The target is an anti-sigma factor antagonist from Actinoplanes: MSEQYLSVSVEQVAPAVTVLTPIGEIDRDSSPALAEAAEPPLDADGCRLIVDLSGVTFCDSAGINLLFRLHRRVAARGGAVSVAGARGIVLQALTVINMSRMLSMHPTLDEAVREATA

The starting binder is a nanobody, numbered sequentially along its chain: QVQLVESGGGSVQPGGSLRLSCVVSGYTFSIDAVGWFRQVPGKGLEWVSGIDLRYGITYYADSVKGRFTISQDNAKNTVYLQMNSLKPEDTAMYYCAADEEVGLRPEKYEYWGKGTQVTVSS

Modelled complex:
Amino acid sequence: MSEQYLSVSVEQVAPAVTVLTPIGEIDRDSSPALAEAAEPPLDADGCRLIVDLSGVTFCDSAGINLLFRLHRRVAARGGAVSVAGARGIVLQALTVINMSRMLSMHPTLDEAVREATA
Amino acid sequence: QVQLVESGGGSVQPGGSLRLSCVVSGYTFSIDAVGWFRQVPGKGLEWVSGIDLRYGITYYADSVKGRFTISQDNAKNTVYLQMNSLKPEDTAMYYCAADEEVGLRPEKYEYWGKGTQVTVSS
Repeated sequence: MSEQYLSVSVEQVAPAVTVLTPIGEIDRDSSPALAEAAEPPLDADGCRLIVDLSGVTFCDSAGINLLFRLHRRVAARGGAVSVAGARGIVLQALTVINMSRMLSMHPTLDEAVREATA
Repeated sequence: QVQLVESGGGSVQPGGSLRLSCVVSGYTFSIDAVGWFRQVPGKGLEWVSGIDLRYGITYYADSVKGRFTISQDNAKNTVYLQMNSLKPEDTAMYYCAADEEVGLRPEKYEYWGKGTQVTVSS
């Protein structure tokens, strides 16, 4: 198996709608890769950034704080961050901290994209 | 120097309960996370549970979810693992480990206890 435990892909799925797809574990050591992948879309006004967590097997407080910081930054420019597809221990963690009060959460990527493009 | 001491292990019958303790002492720079790992002889370490001490975020392996509860006593630098409905497959040496952040991999943790044995058998 890979010894690197996070990879991130980026896809613009519509004007001003970008999906980040991390695969693996998000923690203090790996979260910079997610932050770096988010940088290009973050500077666009009205950017809607969707983080697809369906391939994420673990997310610690550093990853959660990163999601919050990305949302604040995007919201300051009229956009939004949402998350999709969290499951298992990741969904547990997001539920414990009541993440849905801070940003939109969707059970699936399809639902997140539909909302972002409606 | 940081030291972790586990206690609370022992022998119980299936369906029984044990509470493990992990006391963190010594010089502590940034201990903000505790994880529990277990090991059956001849196998690698298996992650069981973790807690982020700053935010109170708790994590459980699927094999123990609903049966084990991790918690902390802020005043005593102690993390507990309450183990209910124990099964023979829970038999293992249990280790606590500490670091700045919770992680699933043993190599991410800087400090380790020496372990406490849990044996579940009829």

All structures and binding effects here are computed rather than measured, so they may be mistaken.

How does a binder carrying Y59V and E101Y compare with the starting design? Its Y59, in CDR2, rests against target F58 and A93 and hydrogen-bonds to the backbone of target C59, while E101, in CDR3, touches target R28 near the like charge of D60. The variant falls short in predicted affinity, and no reliable binding pose emerges. Valine cannot make tyrosine's hydrogen bond, but either edit could be responsible.

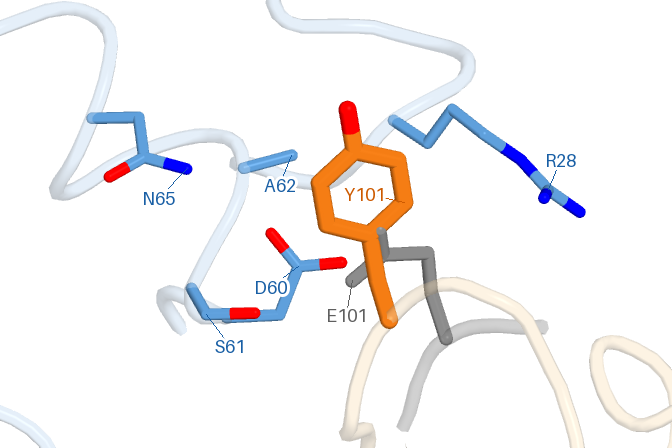
E101Y beside target R28, D60 and S61, with the old side chain gray, the new one orange and target residues blue. The close-ups each come from a single predicted structure, whose polar contacts are dashed; the text goes by what most predictions agree on, which may be fewer bonds.

If a variant with D52S and Y55N were built, would it beat the starting design? Binder D52 hydrogen-bonds to target S61, and binder Y55 leans on that serine while hydrogen-bonding to target N65. Probably not: it is predicted to bind more weakly. Its placement on the target is uncertain. Both replacements are polar but shorter, so they may not reach the same partners.

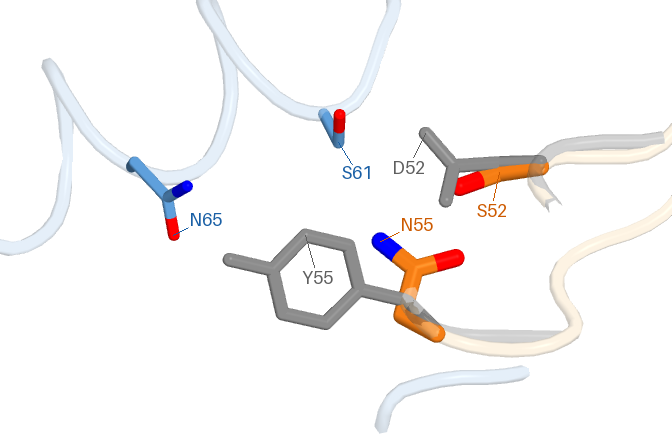
D52S and Y55N near target S61 and N65, laid onto the earlier design's pose.

Do L104Y and R105F enhance affinity, reduce it or leave it alone? Binder L104 sits against the target's hydrophobic F58 and I89, and binder R105 touches target Y5 and forms a salt bridge with E25. The pair reduces predicted affinity. There is no dependable pose to inspect, but phenylalanine cannot keep a salt bridge, and two new rings may crowd the loop.

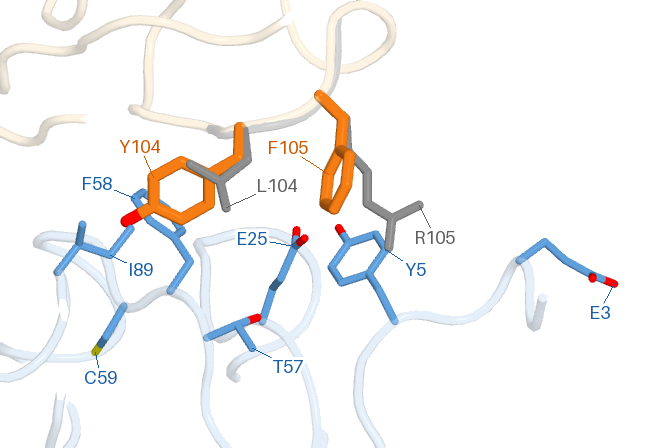
L104Y and R105F near target Y5, E25, F58 and I89, laid onto the earlier design's pose.

Do Y55H and V102Q make this a weaker binder? They replace the tyrosine touching target S61 and N65 and the valine resting on target F58. Yes, predicted binding is weaker, and the complex has no convincing arrangement. Polar glutamine may be a poor partner for the phenylalanine ring, though its effect cannot be separated from the histidine's.

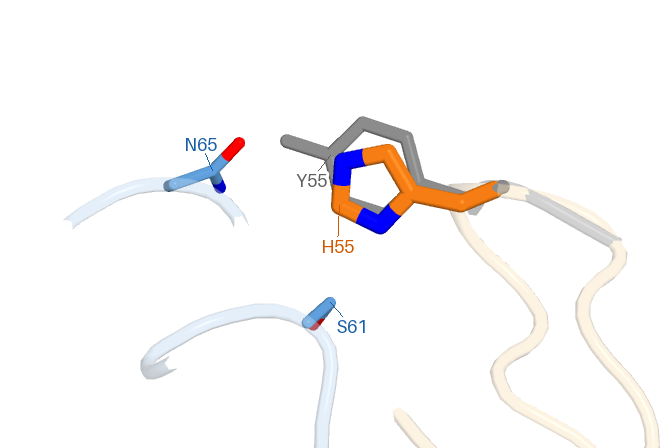
Y55H near target S61 and N65, laid onto the earlier design's pose.

Do L104V and K108H leave affinity intact? Binder L104 contacts target F58 and I89, while binder K108 hydrogen-bonds to target Y5 and forms salt bridges with D27 and D29. No, predicted affinity drops, and the new contacts are unclear. Valine has less reach than leucine, and a mostly uncharged histidine probably suits two aspartates less well than lysine does.

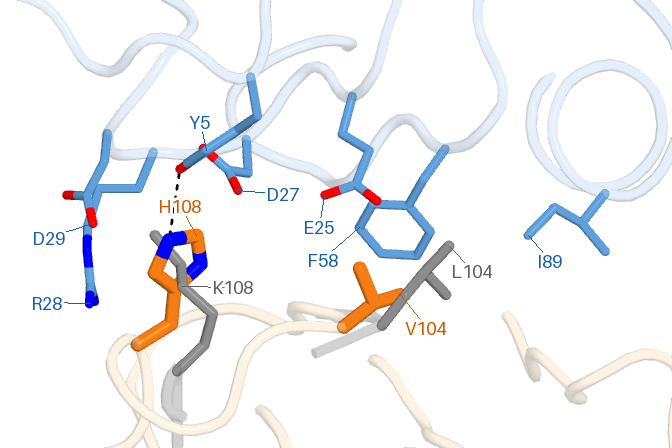
L104V and K108H with target Y5, D27, D29, F58 and I89.

What is the verdict on R105V alone, which removes the arginine lying against target Y5 and pairing with E25? It is predicted to be detrimental. No trustworthy pose comes out, but this time the loss belongs to a single edit. The likely reason is that valine has neither the length nor the charge to engage the target's glutamate.

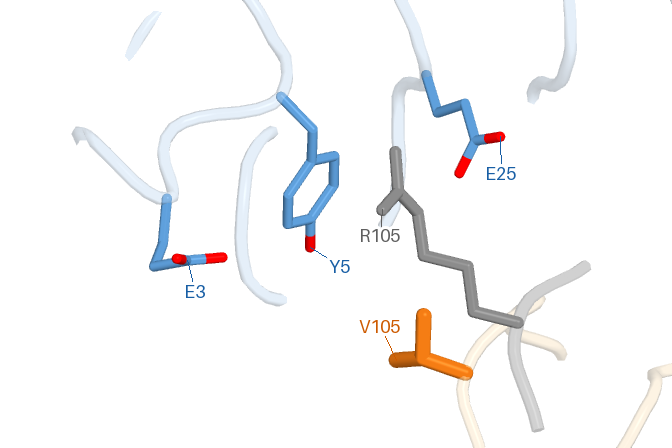
R105V with target E3, Y5 and E25.

How does Y59I measure up against the starting design? It replaces the tyrosine that touches target F58 and A93 and bonds to the C59 backbone. Its computed affinity falls short, with no well-defined pose. Isoleucine is hydrophobic too, so the position seems to need the ring, the hydroxyl or both. Losing this tyrosine could also explain the first round.

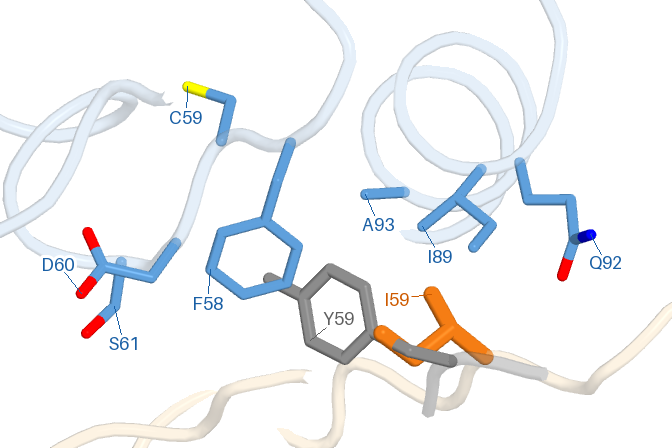
Y59I with target F58, C59 and A93.

Would a binder built with Y55N and V102P beat the starting design? Again, the old residues contact target S61 and N65, and target F58, respectively. Probably not, as it is expected to bind less well. Its binding geometry is unresolved. Asparagine offers less packing surface than tyrosine, and proline may bend CDR3 unfavorably, so either could contribute.

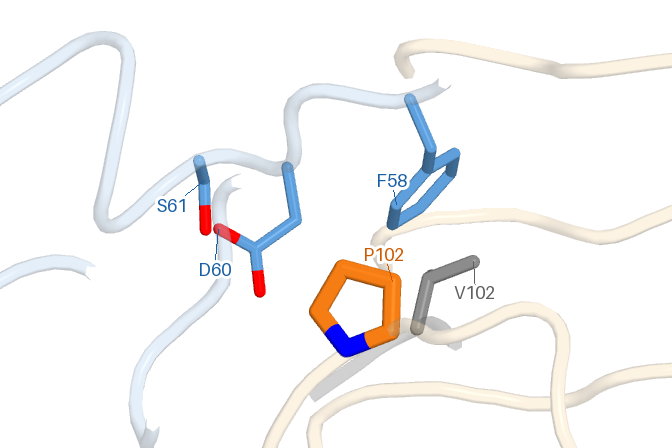
V102P near target F58, D60 and S61, laid onto the earlier design's pose.

Is the pair Y55M and E101R affinity-enhancing, affinity-reducing or neutral? Binder Y55 touches target S61 and N65, and binder E101 lies against target R28, close to the negative D60. The prediction is affinity-enhancing, making this the best design so far.

Binder M55 still touches target S61 but gives up the bond to N65, and binder R105 loses contact with target Y5. The new R101 forms a salt bridge with target D29, although it lies against the positive R28. Removing an acid near target D60 may help, but the methionine could share the credit.

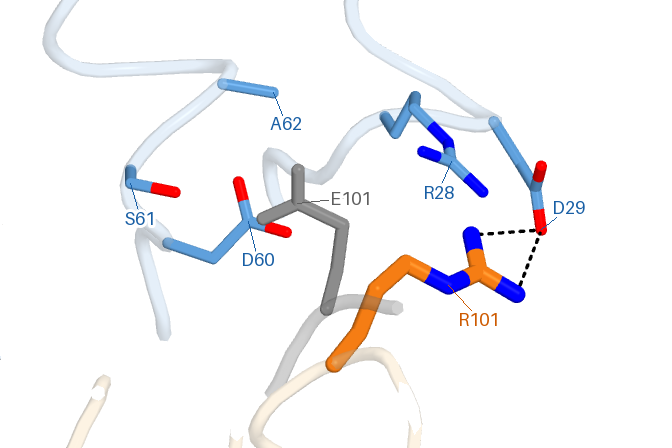
E101R with target R28, D29 and D60.

Does adding E100Q and R101H weaken this new design? Binder E100 has a salt bridge with target R28, while binder R101 pairs with target D29 and sits beside R28's like charge. No, predicted binding is stronger, and both edits carry forward.

Binder Q100 only grazes target R28, but H101 nestles against target R28 and A62 and hydrogen-bonds to S61. Binder D99 takes over the salt bridge to target R28, and M55 reaches target I97. Meanwhile, binder I57, K65 and L104 lose touch with target S61, Q92 and I89, respectively. Relief of the repulsion between arginines plausibly outweighs those losses.

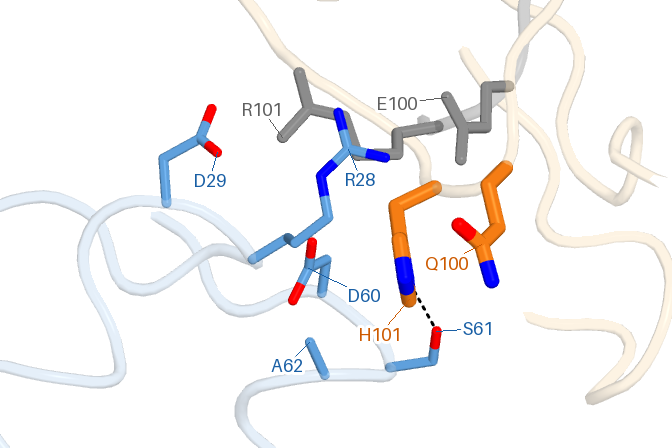
E100Q and R101H with target R28, D29, S61 and A62.

Does affinity survive H101D and K108M intact? Binder H101 contacts target R28, S61 and A62, and binder K108 engages target Y5, D27 and D29. No, computed affinity drops, so neither edit is kept.

Binder D101 gains a salt bridge with target R28 and keeps the S61 hydrogen bond, but puts negative charge back beside D60. Binder M108 touches target D27 and makes a backbone hydrogen bond to R28, yet both of lysine's salt bridges are gone. Either change in charge could account for the decline.

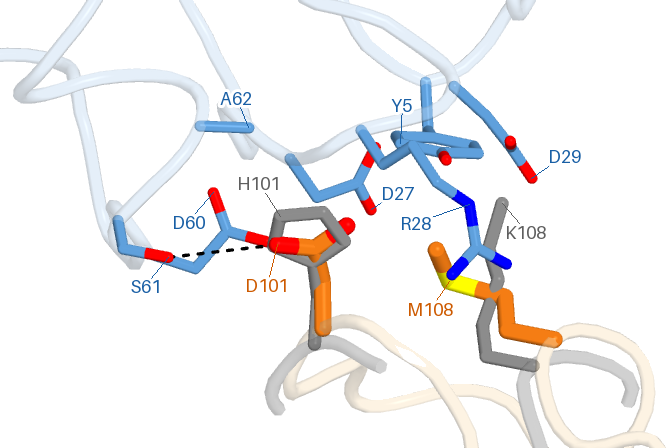
H101D and K108M with target Y5, D27, R28, D29 and D60.

And the verdict on H101Y, which swaps the ring touching target R28, S61 and A62 for a larger one? It is predicted to be beneficial, and becomes the best design so far. Binder Y101 loses the hydrogen bond but lies across target R28, D60, S61 and A62. A broad, neutral ring probably suits this mixed-charge patch because it covers the surface without repelling either charge.

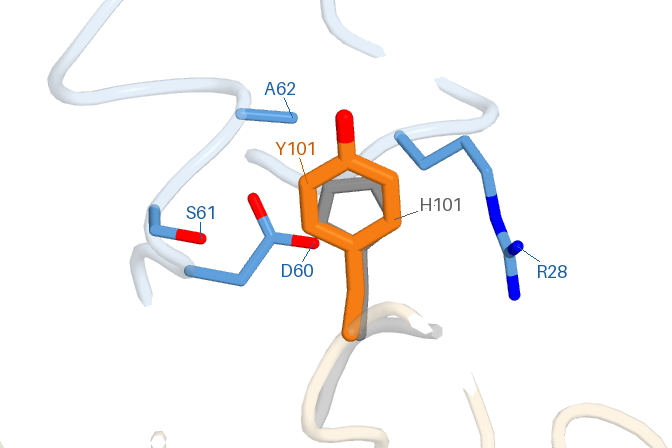
H101Y with target R28, D60, S61 and A62.

How does a variant with G56F and Q100E compare with the best design so far? Binder G56 only brushes target V96, and Q100 is similarly peripheral to target R28. The two designs match closely in predicted affinity, and the edits are not adopted. Both new side chains remain at the fringe of the same partners, which may be why extra bulk and charge change so little.

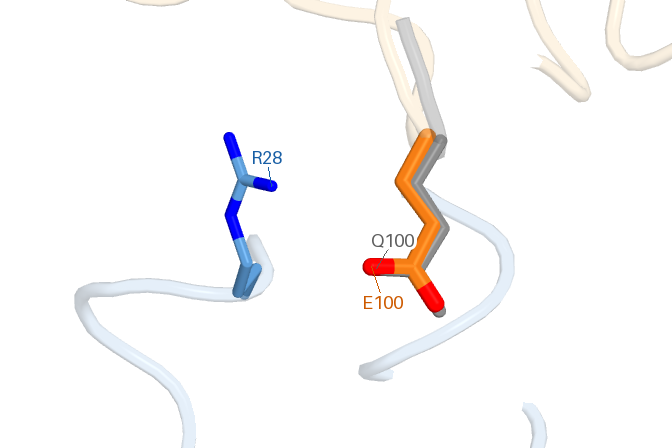
Q100E with target R28.

Assuming a variant with D99E and Y101W were built, would it come out ahead? Binder D99 forms a salt bridge with target R28, and Y101 covers the patch around target D60. Probably not: it is predicted to fall far short. Binder E99 finds no lasting partner, while W101 keeps target R28, S61 and A62 but loses D60. The larger side chains may fit poorly, though these contact changes do not clearly explain so large a drop.

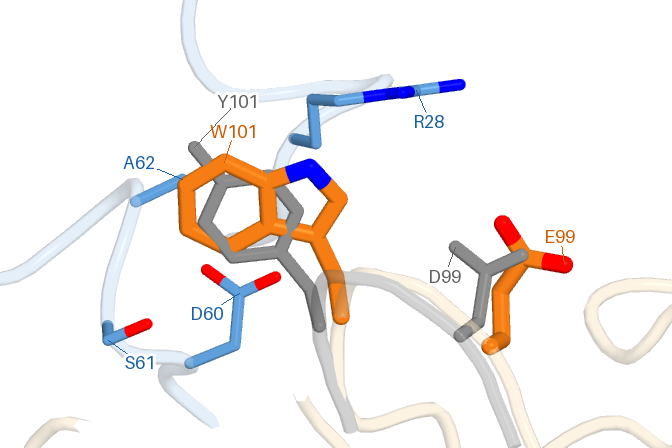
D99E and Y101W with target R28, D60, S61 and A62.

Should M55L with I57N be classed as enhancing, reducing or neutral? In the best design so far, M55 touches target S61, I64 and I97, and I57 sits on target A93 and I97. The pair sharply reduces predicted affinity and leaves no credible pose. Asparagine may be too polar for this hydrophobic helical surface, and branched leucine may fit less easily than flexible methionine.

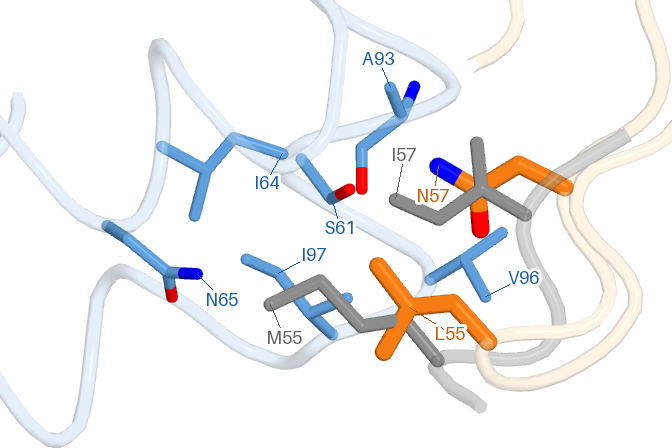
M55L and I57N with target S61, I64, A93 and I97.

Do I57N and L104F make the binder weaker? The isoleucine contacts target A93 and I97, and the leucine rests on target F58. Yes, modelled binding is much weaker, and the variant cannot be placed reliably. Two large losses now share I57N, which casts suspicion on it, although neither round isolates it and a bulkier residue at binder position 104 may also hurt.

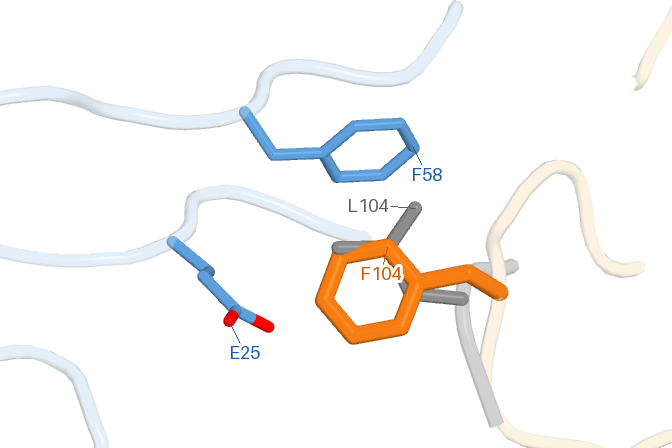
L104F near target E25 and F58, laid onto the earlier design's pose.

Do D99G and G103N leave affinity where it is? Binder D99 holds the salt bridge to target R28, and binder G103 just skims target F58. No, predicted affinity actually rises, and both edits are kept.

Binder G99 makes no stable target contact, but N103 hydrogen-bonds to target D27, and binder Q100 now hydrogen-bonds to target R28. Binder Y59 and K65 regain target A93 and Q92, while binder K108 loses its salt bridge to target D27. Moving the loop's flexible glycine may let CDR3 settle more comfortably. The result also suggests that losing binder D99's salt bridge is not the whole story behind D99E with Y101W.

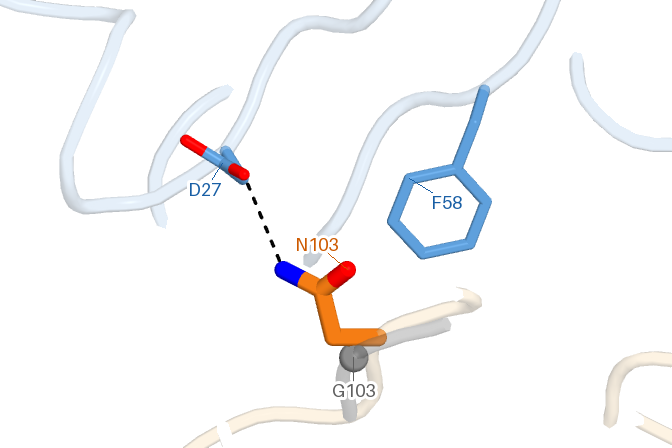
G103N with target D27 and F58.

This is the best design overall, carrying Y55M, D99G, E100Q, E101Y and G103N, and it is predicted to bind far better than the start: QVQLVESGGGSVQPGGSLRLSCVVSGYTFSIDAVGWFRQVPGKGLEWVSGIDLRMGITYYADSVKGRFTISQDNAKNTVYLQMNSLKPEDTAMYYCAAGQYVNLRPEKYEYWGKGTQVTVSS

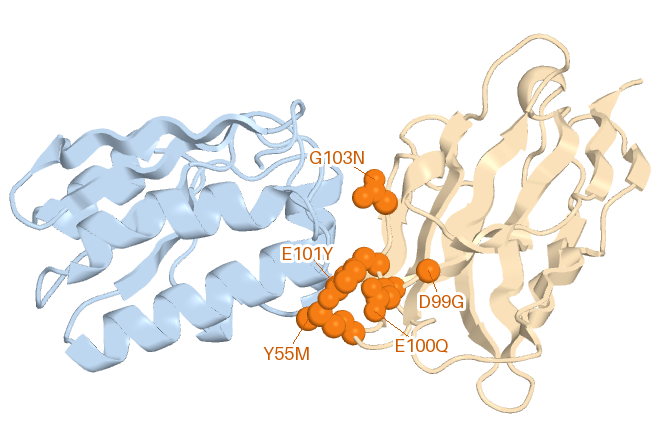
The final complex, with the target pale blue, the binder pale orange and side chains that differ from the start as orange spheres.

So what does this target want? In CDR2, the predictions favor a tyrosine at 59 that rests on target F58 and bonds to the C59 backbone, and a hydrophobic residue at 57 against target A93 and I97. Binder D52 and M55 meet target S61 with a hydrogen bond and a flexible nonpolar side chain.

In CDR3, they favor a neutral ring at 101, preferably tyrosine, spanning target R28 and D60, with aliphatic residues at 102 and 104 against target F58. Long, positive side chains at binder 105 and 108 complement target E25 and D29. Neutral amides at 100 and 103 supply hydrogen bonds to target R28 and D27 when binder 99 is glycine, though their separate contributions are untested.

The clearest things to avoid, on these predictions, are branched aliphatic replacements for binder Y59 and R105. Paired edits also argue, less directly, against polar residues at 57 or 102, an acid or tryptophan at 101, aromatic rings at 104 and losing the positive charge at 108.